Side-chain replacements in a minibinder against the acetolactate synthase small subunit

The starting design was a 74-residue minibinder modelled against the small, regulatory subunit of bacterial acetolactate synthase. All structures and binding effects described here were computed, and none was measured.

Target sequence: MNNRALLKIDVRNHPGVMSHVTGLFSRRAYNMEAIACAPIDETLSRMYILVAHDGRLTQIVKQIKKLVDVRSVTVADDAGDTVYERIHRVFDEV

Starting binder: PKHFPGISEKDYNEIERIFKKNGLDLSDFEVLDMRILSRDKEKNELQIYLRIARYPKKGKYLPVDLIFKAKVDN

Backbone model:
Amino acid sequence: MNNRALLKIDVRNHPGVMSHVTGLFSRRAYNMEAIACAPIDETLSRMYILVAHDGRLTQIVKQIKKLVDVRSVTVADDAGDTVYERIHRVFDEV
Amino acid sequence: PKHFPGISEKDYNEIERIFKKNGLDLSDFEVLDMRILSRDKEKNELQIYLRIARYPKKGKYLPVDLIFKAKVDN
């Protein structure tokens, strides 16, 4: 049941950054089950990406961290979180 | 009342019910935009874009963009 990972990605507010991050998954045919994105201040946005655990996830996370606009990536197992809880976290963190 | 291009009242109610079943009550948010991006009739699956907002503690208006897949009942 808990075969999901939640990526929290802080990125600079730069045109195309969301496409660059999601493109890494798309080019590998790695399915993204849900994506949330919201600004957190004048210079940063926060992305949440819900994916299935896959043997390729560690490598994709390394590649996301190398993107020039990416400030941080945190990976959490999604054992008990719902989409609703993630949305509330975005609103509460700002 | 809010009307979204390509979203019938039945579509909206079904999406709202699916969200509520999964712990997200859209009535708690301002729904700014909703679109059905694709329909997969073979899997009974929708890909939905949703922009919602809730007034944060400091009074800033903070919209969040969501893209997700949902199973629909036939």
């Amino acid at each position: 049941m808990n075969n999901r990972a939640l990526l929290k990605i802080d990125v600079r507010n730069h045109p195309g950054v969301m496409s660059h991050v999601t493109g890494l998954f798309s080019r590998r045919a790695y399915n993204m089950e849900a994506i949330a994105c919201a600004p957190i201040d004048e210079t940063l946005s926060r992305m949440y990406i819900l994916v299935a655990h896959d043997g390729r996830l560690t490598q994709i996370v390394k590649q996301i961290k190398k993107l020039v606009d990416v400030r941080s990536v945190t990976v959490a197992d999604d054992a008990g979180d719902t989409v609703y809880e993630r949305i509330h976290r975005v609103f509460d963190e700002v | 009342p809010k009307h979204f291009p390509g979203i019938s009242e039945k579509d909206y109610n079904e999406i709202e019910r699916i969200f509520k079943k999964n712990g997200l009550d859209l009535s708690d948010f301002e729904v700014l935009d909703m679109r059905i991006l694709s329909r997969d009739k073979e899997k009974n699956e929708l890909q939905i874009y949703l922009r919602i907002a809730r007034y944060p503690k400091k009074g800033k208006y903070l919209p969040v963009d969501l893209i997700f897949k949902a199973k629909v009942d036939n």

The binder's third strand lay alongside a target strand, with backbone hydrogen bonds from binder D65 and I67 to target C37 and I35. Binder L62, V64, L66 and F68 covered the adjoining nonpolar surface. On a nearby target helix, F91 met binder F29, R54, L62 and V64, while Y84 and I87 met binder L24. Every replacement was made in the binder, and each trial was compared with the parent, the best design up to that point.

1. F29Y/D65Y altered a loop residue touching target F91 and the strand residue paired with target C37. Predicted binding was about the same, and the parent was kept. The variant could not be placed reliably, leaving the tyrosines' contacts unknown.

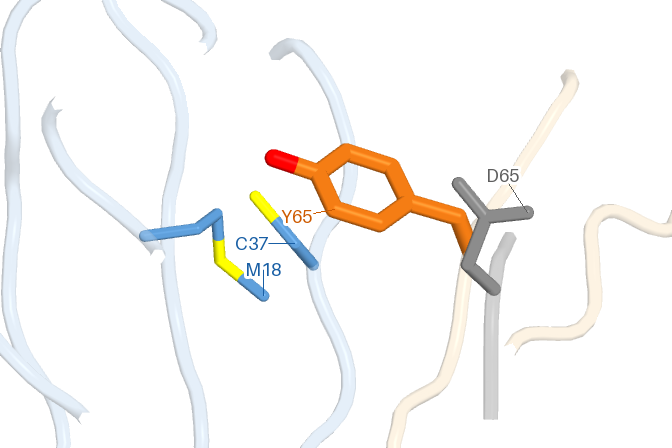
D65Y near target M18 and C37, with the old side chain gray, the new one orange and target residues blue. Here and below, any dashes link polar atoms that lie close in one sampled model; the discussion ignores those that don't recur across predictions.

2. V64M lengthened a third-strand side chain resting on target A38 and F91. Predicted stability hardly changed, so valine stayed. Methionine also reached target I87 and V90, and binder K69 paired with target E33, but binder L62 lost target F91. These changes may have offset one another.

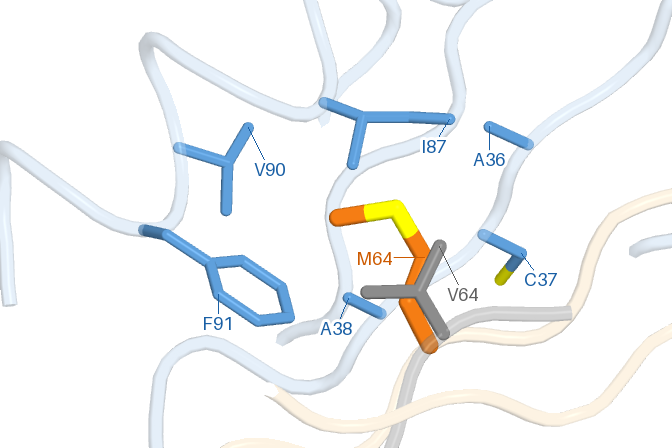
V64M among target A38, I87, V90 and F91.

3. L66K/F68G replaced two third-strand residues, the leucine against target A36 and I87 and the phenylalanine against target A34. The pair was predicted to weaken binding and was dropped. No dependable arrangement emerged. A charge on nonpolar surface, the missing ring or glycine's flexibility could each have contributed.

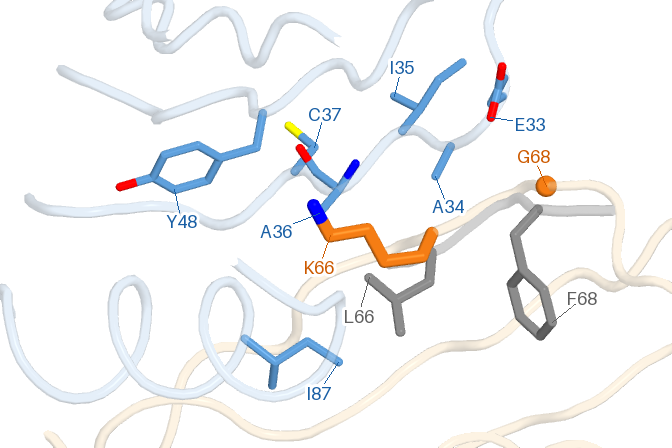
L66K/F68G overlaid on the parent's pose, near target A34, A36 and I87.

4. V64R/K69I changed the valine on target A38 and F91 and a lysine, farther along the strand, that grazed target N31 and E33. This was predicted to destabilize the complex, and the parent remained. Placement was uncertain, though arginine's charge plausibly suited the valine's nonpolar site poorly.

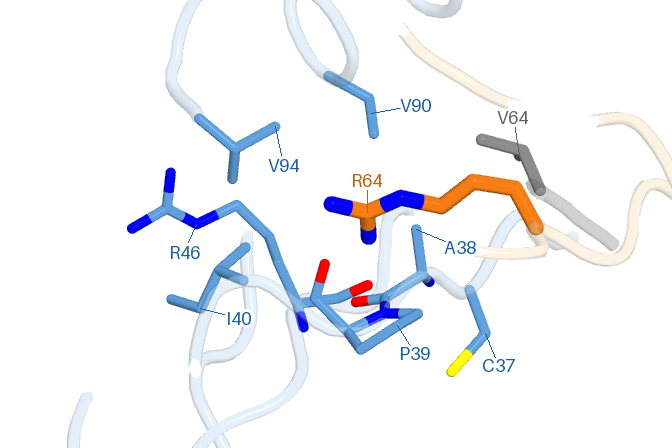
V64R overlaid on the parent's pose, near target A38, P39 and V90.

5. R54Y/V64F put aromatic rings at second- and third-strand positions that both touched target F91. The replacements were predicted to weaken binding, and neither was kept. Two rings may have crowded the site, but there was no reliable structure to check.

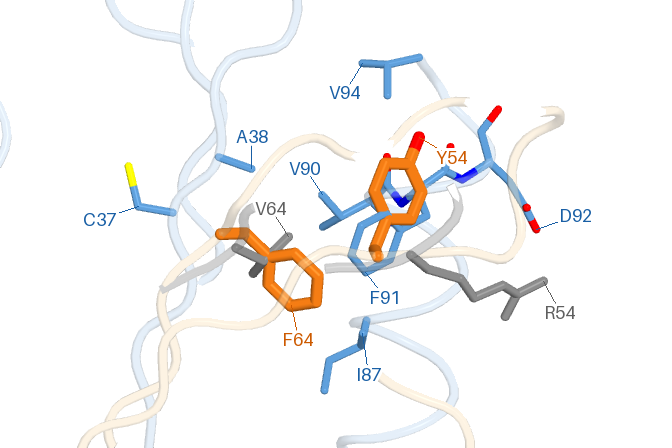
R54Y/V64F overlaid on the parent's pose, around target A38, I87 and F91.

6. F19L/P56S changed residues in the first helix and second strand, neither in steady contact with the target. The pair was predicted to strengthen binding greatly, and the variant became the parent. L19 now met target Y84, and S56 met target F91. In the following loop, binder K57 and K58 gained hydrogen bonds to the backbone of target F91 and E93. Removing proline may have freed that loop, although neither replacement was tested alone.

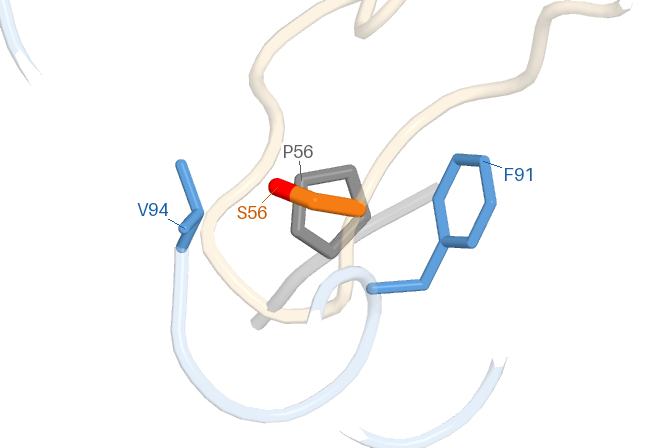
P56S beside target F91 and V94.

7. L62V shortened a third-strand residue then touching target P39, V90, F91 and V94. It was predicted to stabilize the complex and was carried forward. Valine kept all those neighbors except V90, so contacts did not explain the gain. Its preference for strands may have helped.

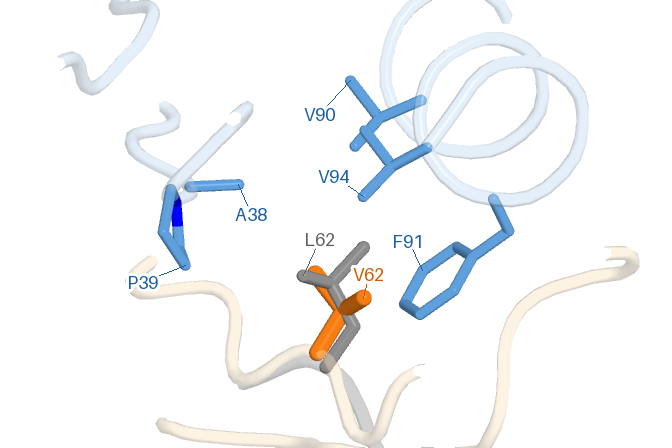
L62V among target P39, V90, F91 and V94.

8. V64L/D65P replaced the valine now against target A38, I87 and F91, and the aspartate that touched target M18 and paired with C37. The combination was predicted to weaken binding sharply and was discarded. No trustworthy placement was found. Proline lacks the backbone NH used in strand pairing, making it the likelier cause.

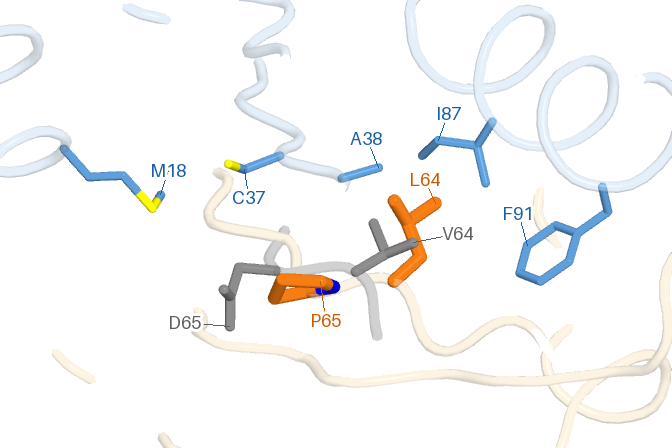
V64L/D65P near target M18, C37, A38, I87 and F91.

9. V64P changed only the valine on target A38, I87 and F91. It was predicted to destabilize the complex severely, and valine stayed. The new contacts were unresolved, but proline probably distorted the strand beside its pairing with the target.

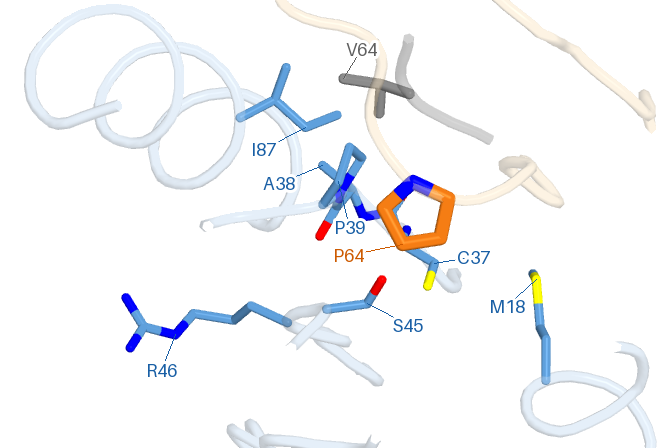
V64P overlaid on the parent's pose, near target C37, A38 and I87.

10. R54K exchanged one positive side chain for another where the second strand met target F91. Predicted binding was essentially unchanged, and arginine was retained. Lysine lay against the same ring, suggesting that either residue's hydrocarbon stem could serve.

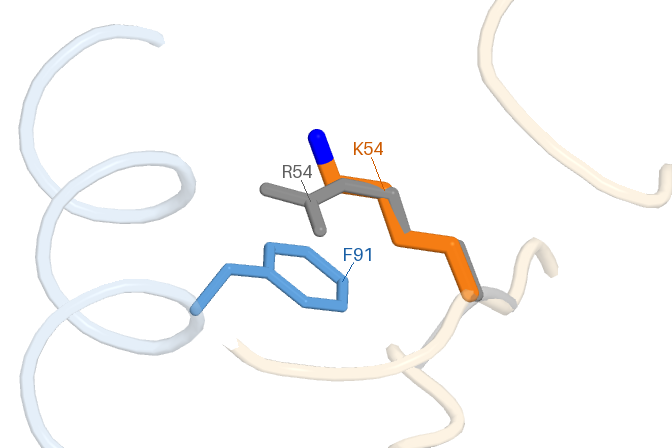
R54K beside target F91.

11. I52F/K60W enlarged a second-strand residue without steady target contact and a third-strand residue touching target V94. Together they were predicted to strengthen binding, and both entered the parent. F52 reached target I87 and F91, W60 stayed on target V94, and binder S56 joined it there. Fuller nonpolar packing was a likely reason, though the two contributions were not separated.

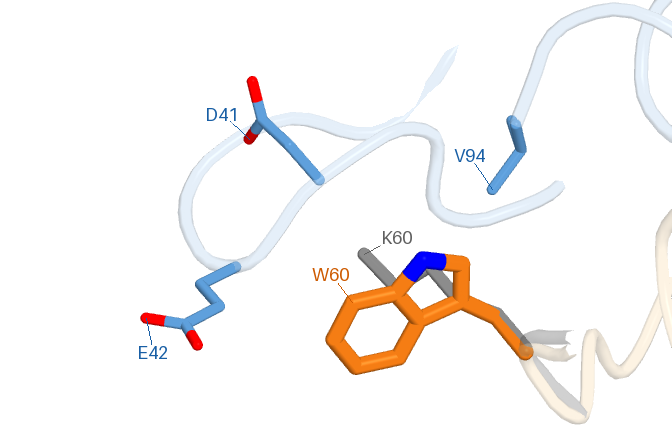
K60W near target D41, E42 and V94.

12. L19D/D65S altered the helix residue on target Y84 and the strand residue at target M18 and C37. This trial was predicted to destabilize the complex greatly, and the parent stood. The variant had no well-defined position. Charge replacing a nonpolar contact was a plausible cause, but serine's share was unknown.

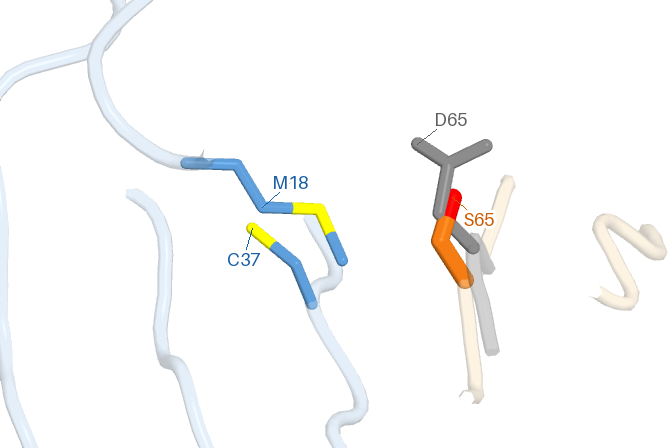
D65S overlaid on the parent's pose, near target M18 and C37.

13. K58Y/K69M replaced a loop lysine hydrogen-bonded to target E93 and V94 and a strand lysine bonded to target N31 and E33. Predicted stability stayed about level, and both lysines were kept. The hydrogen bonds disappeared, with Y58 resting on target E93 and V94 and M69 only brushing target E33. Perhaps these bonds contributed little, or tyrosine's packing compensated.

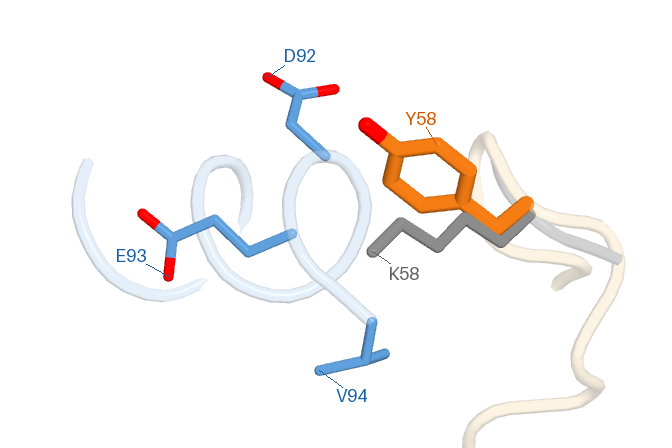
K58Y beside target D92, E93 and V94.

14. L66G removed the third-strand side chain lying on target A36 and I87. This alone was predicted to weaken binding greatly, so leucine remained. The variant could not be positioned with confidence. Glycine probably left a hydrophobic gap and loosened the strand, consistent with trial 3.

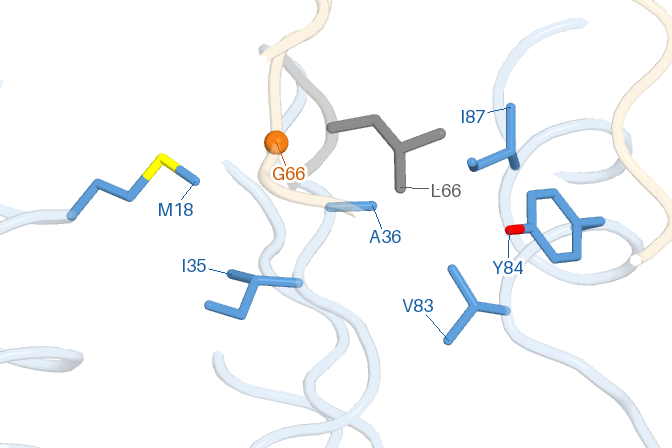
L66G overlaid on the parent's pose, near target A36, Y84 and I87.

15. K58I/P63L changed the lysine bonded to target E93 and V94 and a third-strand proline on target P39. The pair was predicted to destabilize the complex strongly and was set aside. I58 touched target V94 without the hydrogen bonds, and L63 only skimmed target A38 and P39. Binder K57 lost target D92 and binder V62 lost target P39, suggesting that both regions had loosened.

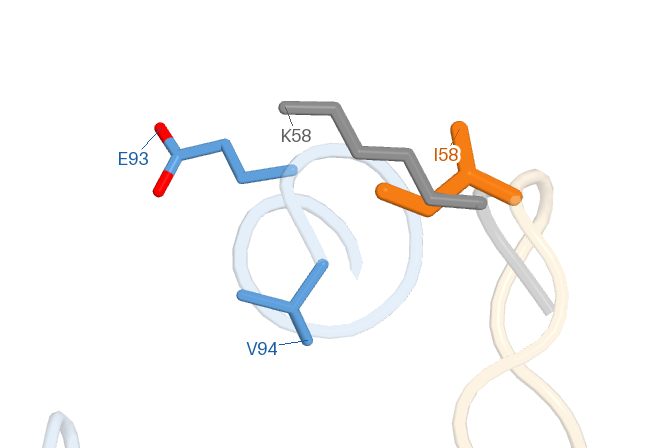
K58I near target E93 and V94, with the parent overlaid on the variant's pose.

16. V64R/D65M again replaced the valine on target A38, I87 and F91 and its neighbor at target M18 and C37. It was predicted to weaken binding substantially and was not adopted. M65 preserved the aspartate's contacts, and R64 and binder R54 formed salt bridges with target D92. However, R64 left target A38 and I87, binder F52 lost target I87, and binder F29 lost target F91. The salt bridges apparently could not repay the lost packing.

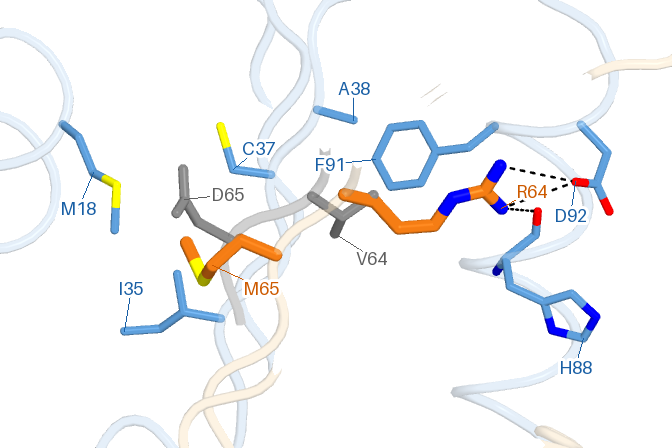
V64R/D65M among target M18, C37, H88, F91 and D92.

17. P63L by itself replaced the proline on target P39. It was predicted to weaken binding, and proline was kept. Leucine made only glancing contact, and binder V62 again lost target P39, so proline may have shaped this stretch to fit. The larger loss in trial 15 suggested an added cost from K58I.

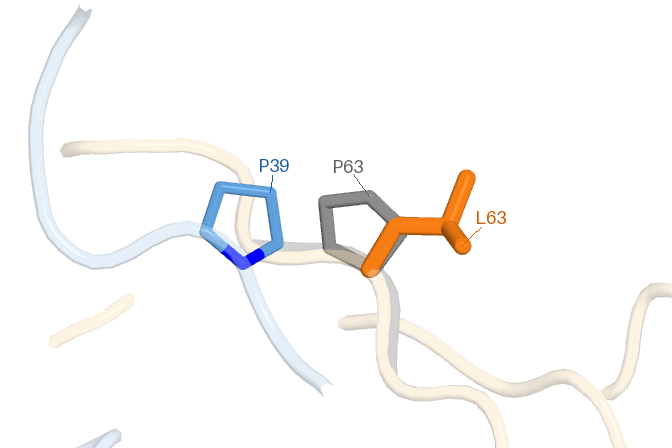
P63L beside target P39.

The best design came from trial 11 and carried F19L/I52F/P56S/K60W/L62V. Its interface was modelled with confidence, and these replacements together were predicted to strengthen binding greatly over the start.

Final binder: PKHFPGISEKDYNEIERILKKNGLDLSDFEVLDMRILSRDKEKNELQIYLRFARYSKKGWYVPVDLIFKAKVDN

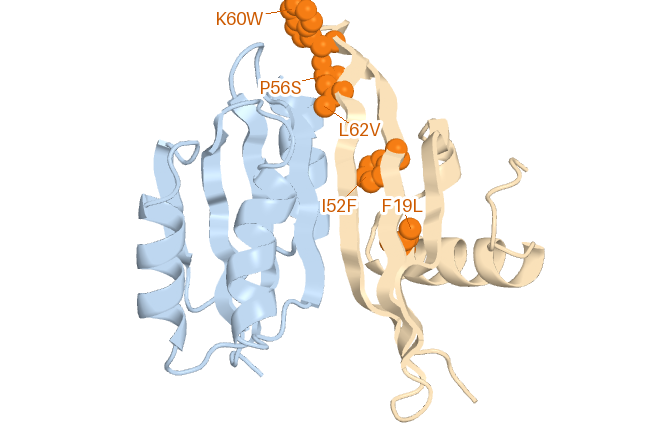
The final complex, with the target pale blue, the binder pale orange and side chains differing from the start as orange spheres.

Overall, the predictions favored a binder strand pairing through positions 65, 67 and 69 with the backbone of target C37, I35 and E33. That strand also supplied nonpolar side chains: valine at 62 and proline at 63 against target P39, valine at 64 against target A38, I87 and F91 (methionine was tolerated in the starting design), and leucine at 66 against target A36 and I87.

Along the target's final helix and tail, the favored binder combined leucine at 19 with serine at 56, and aromatic residues at 52 and 60, each supported only as a pair. Binder position 54 accepted arginine or lysine. The predictions argued against proline at 64, glycine at 66 and leucine at 63. With less certainty, because other replacements accompanied them, they also disfavored proline at 65, isoleucine at 58, rings at both 54 and 64, and charges at 19, 64 or 66, even where new salt bridges formed.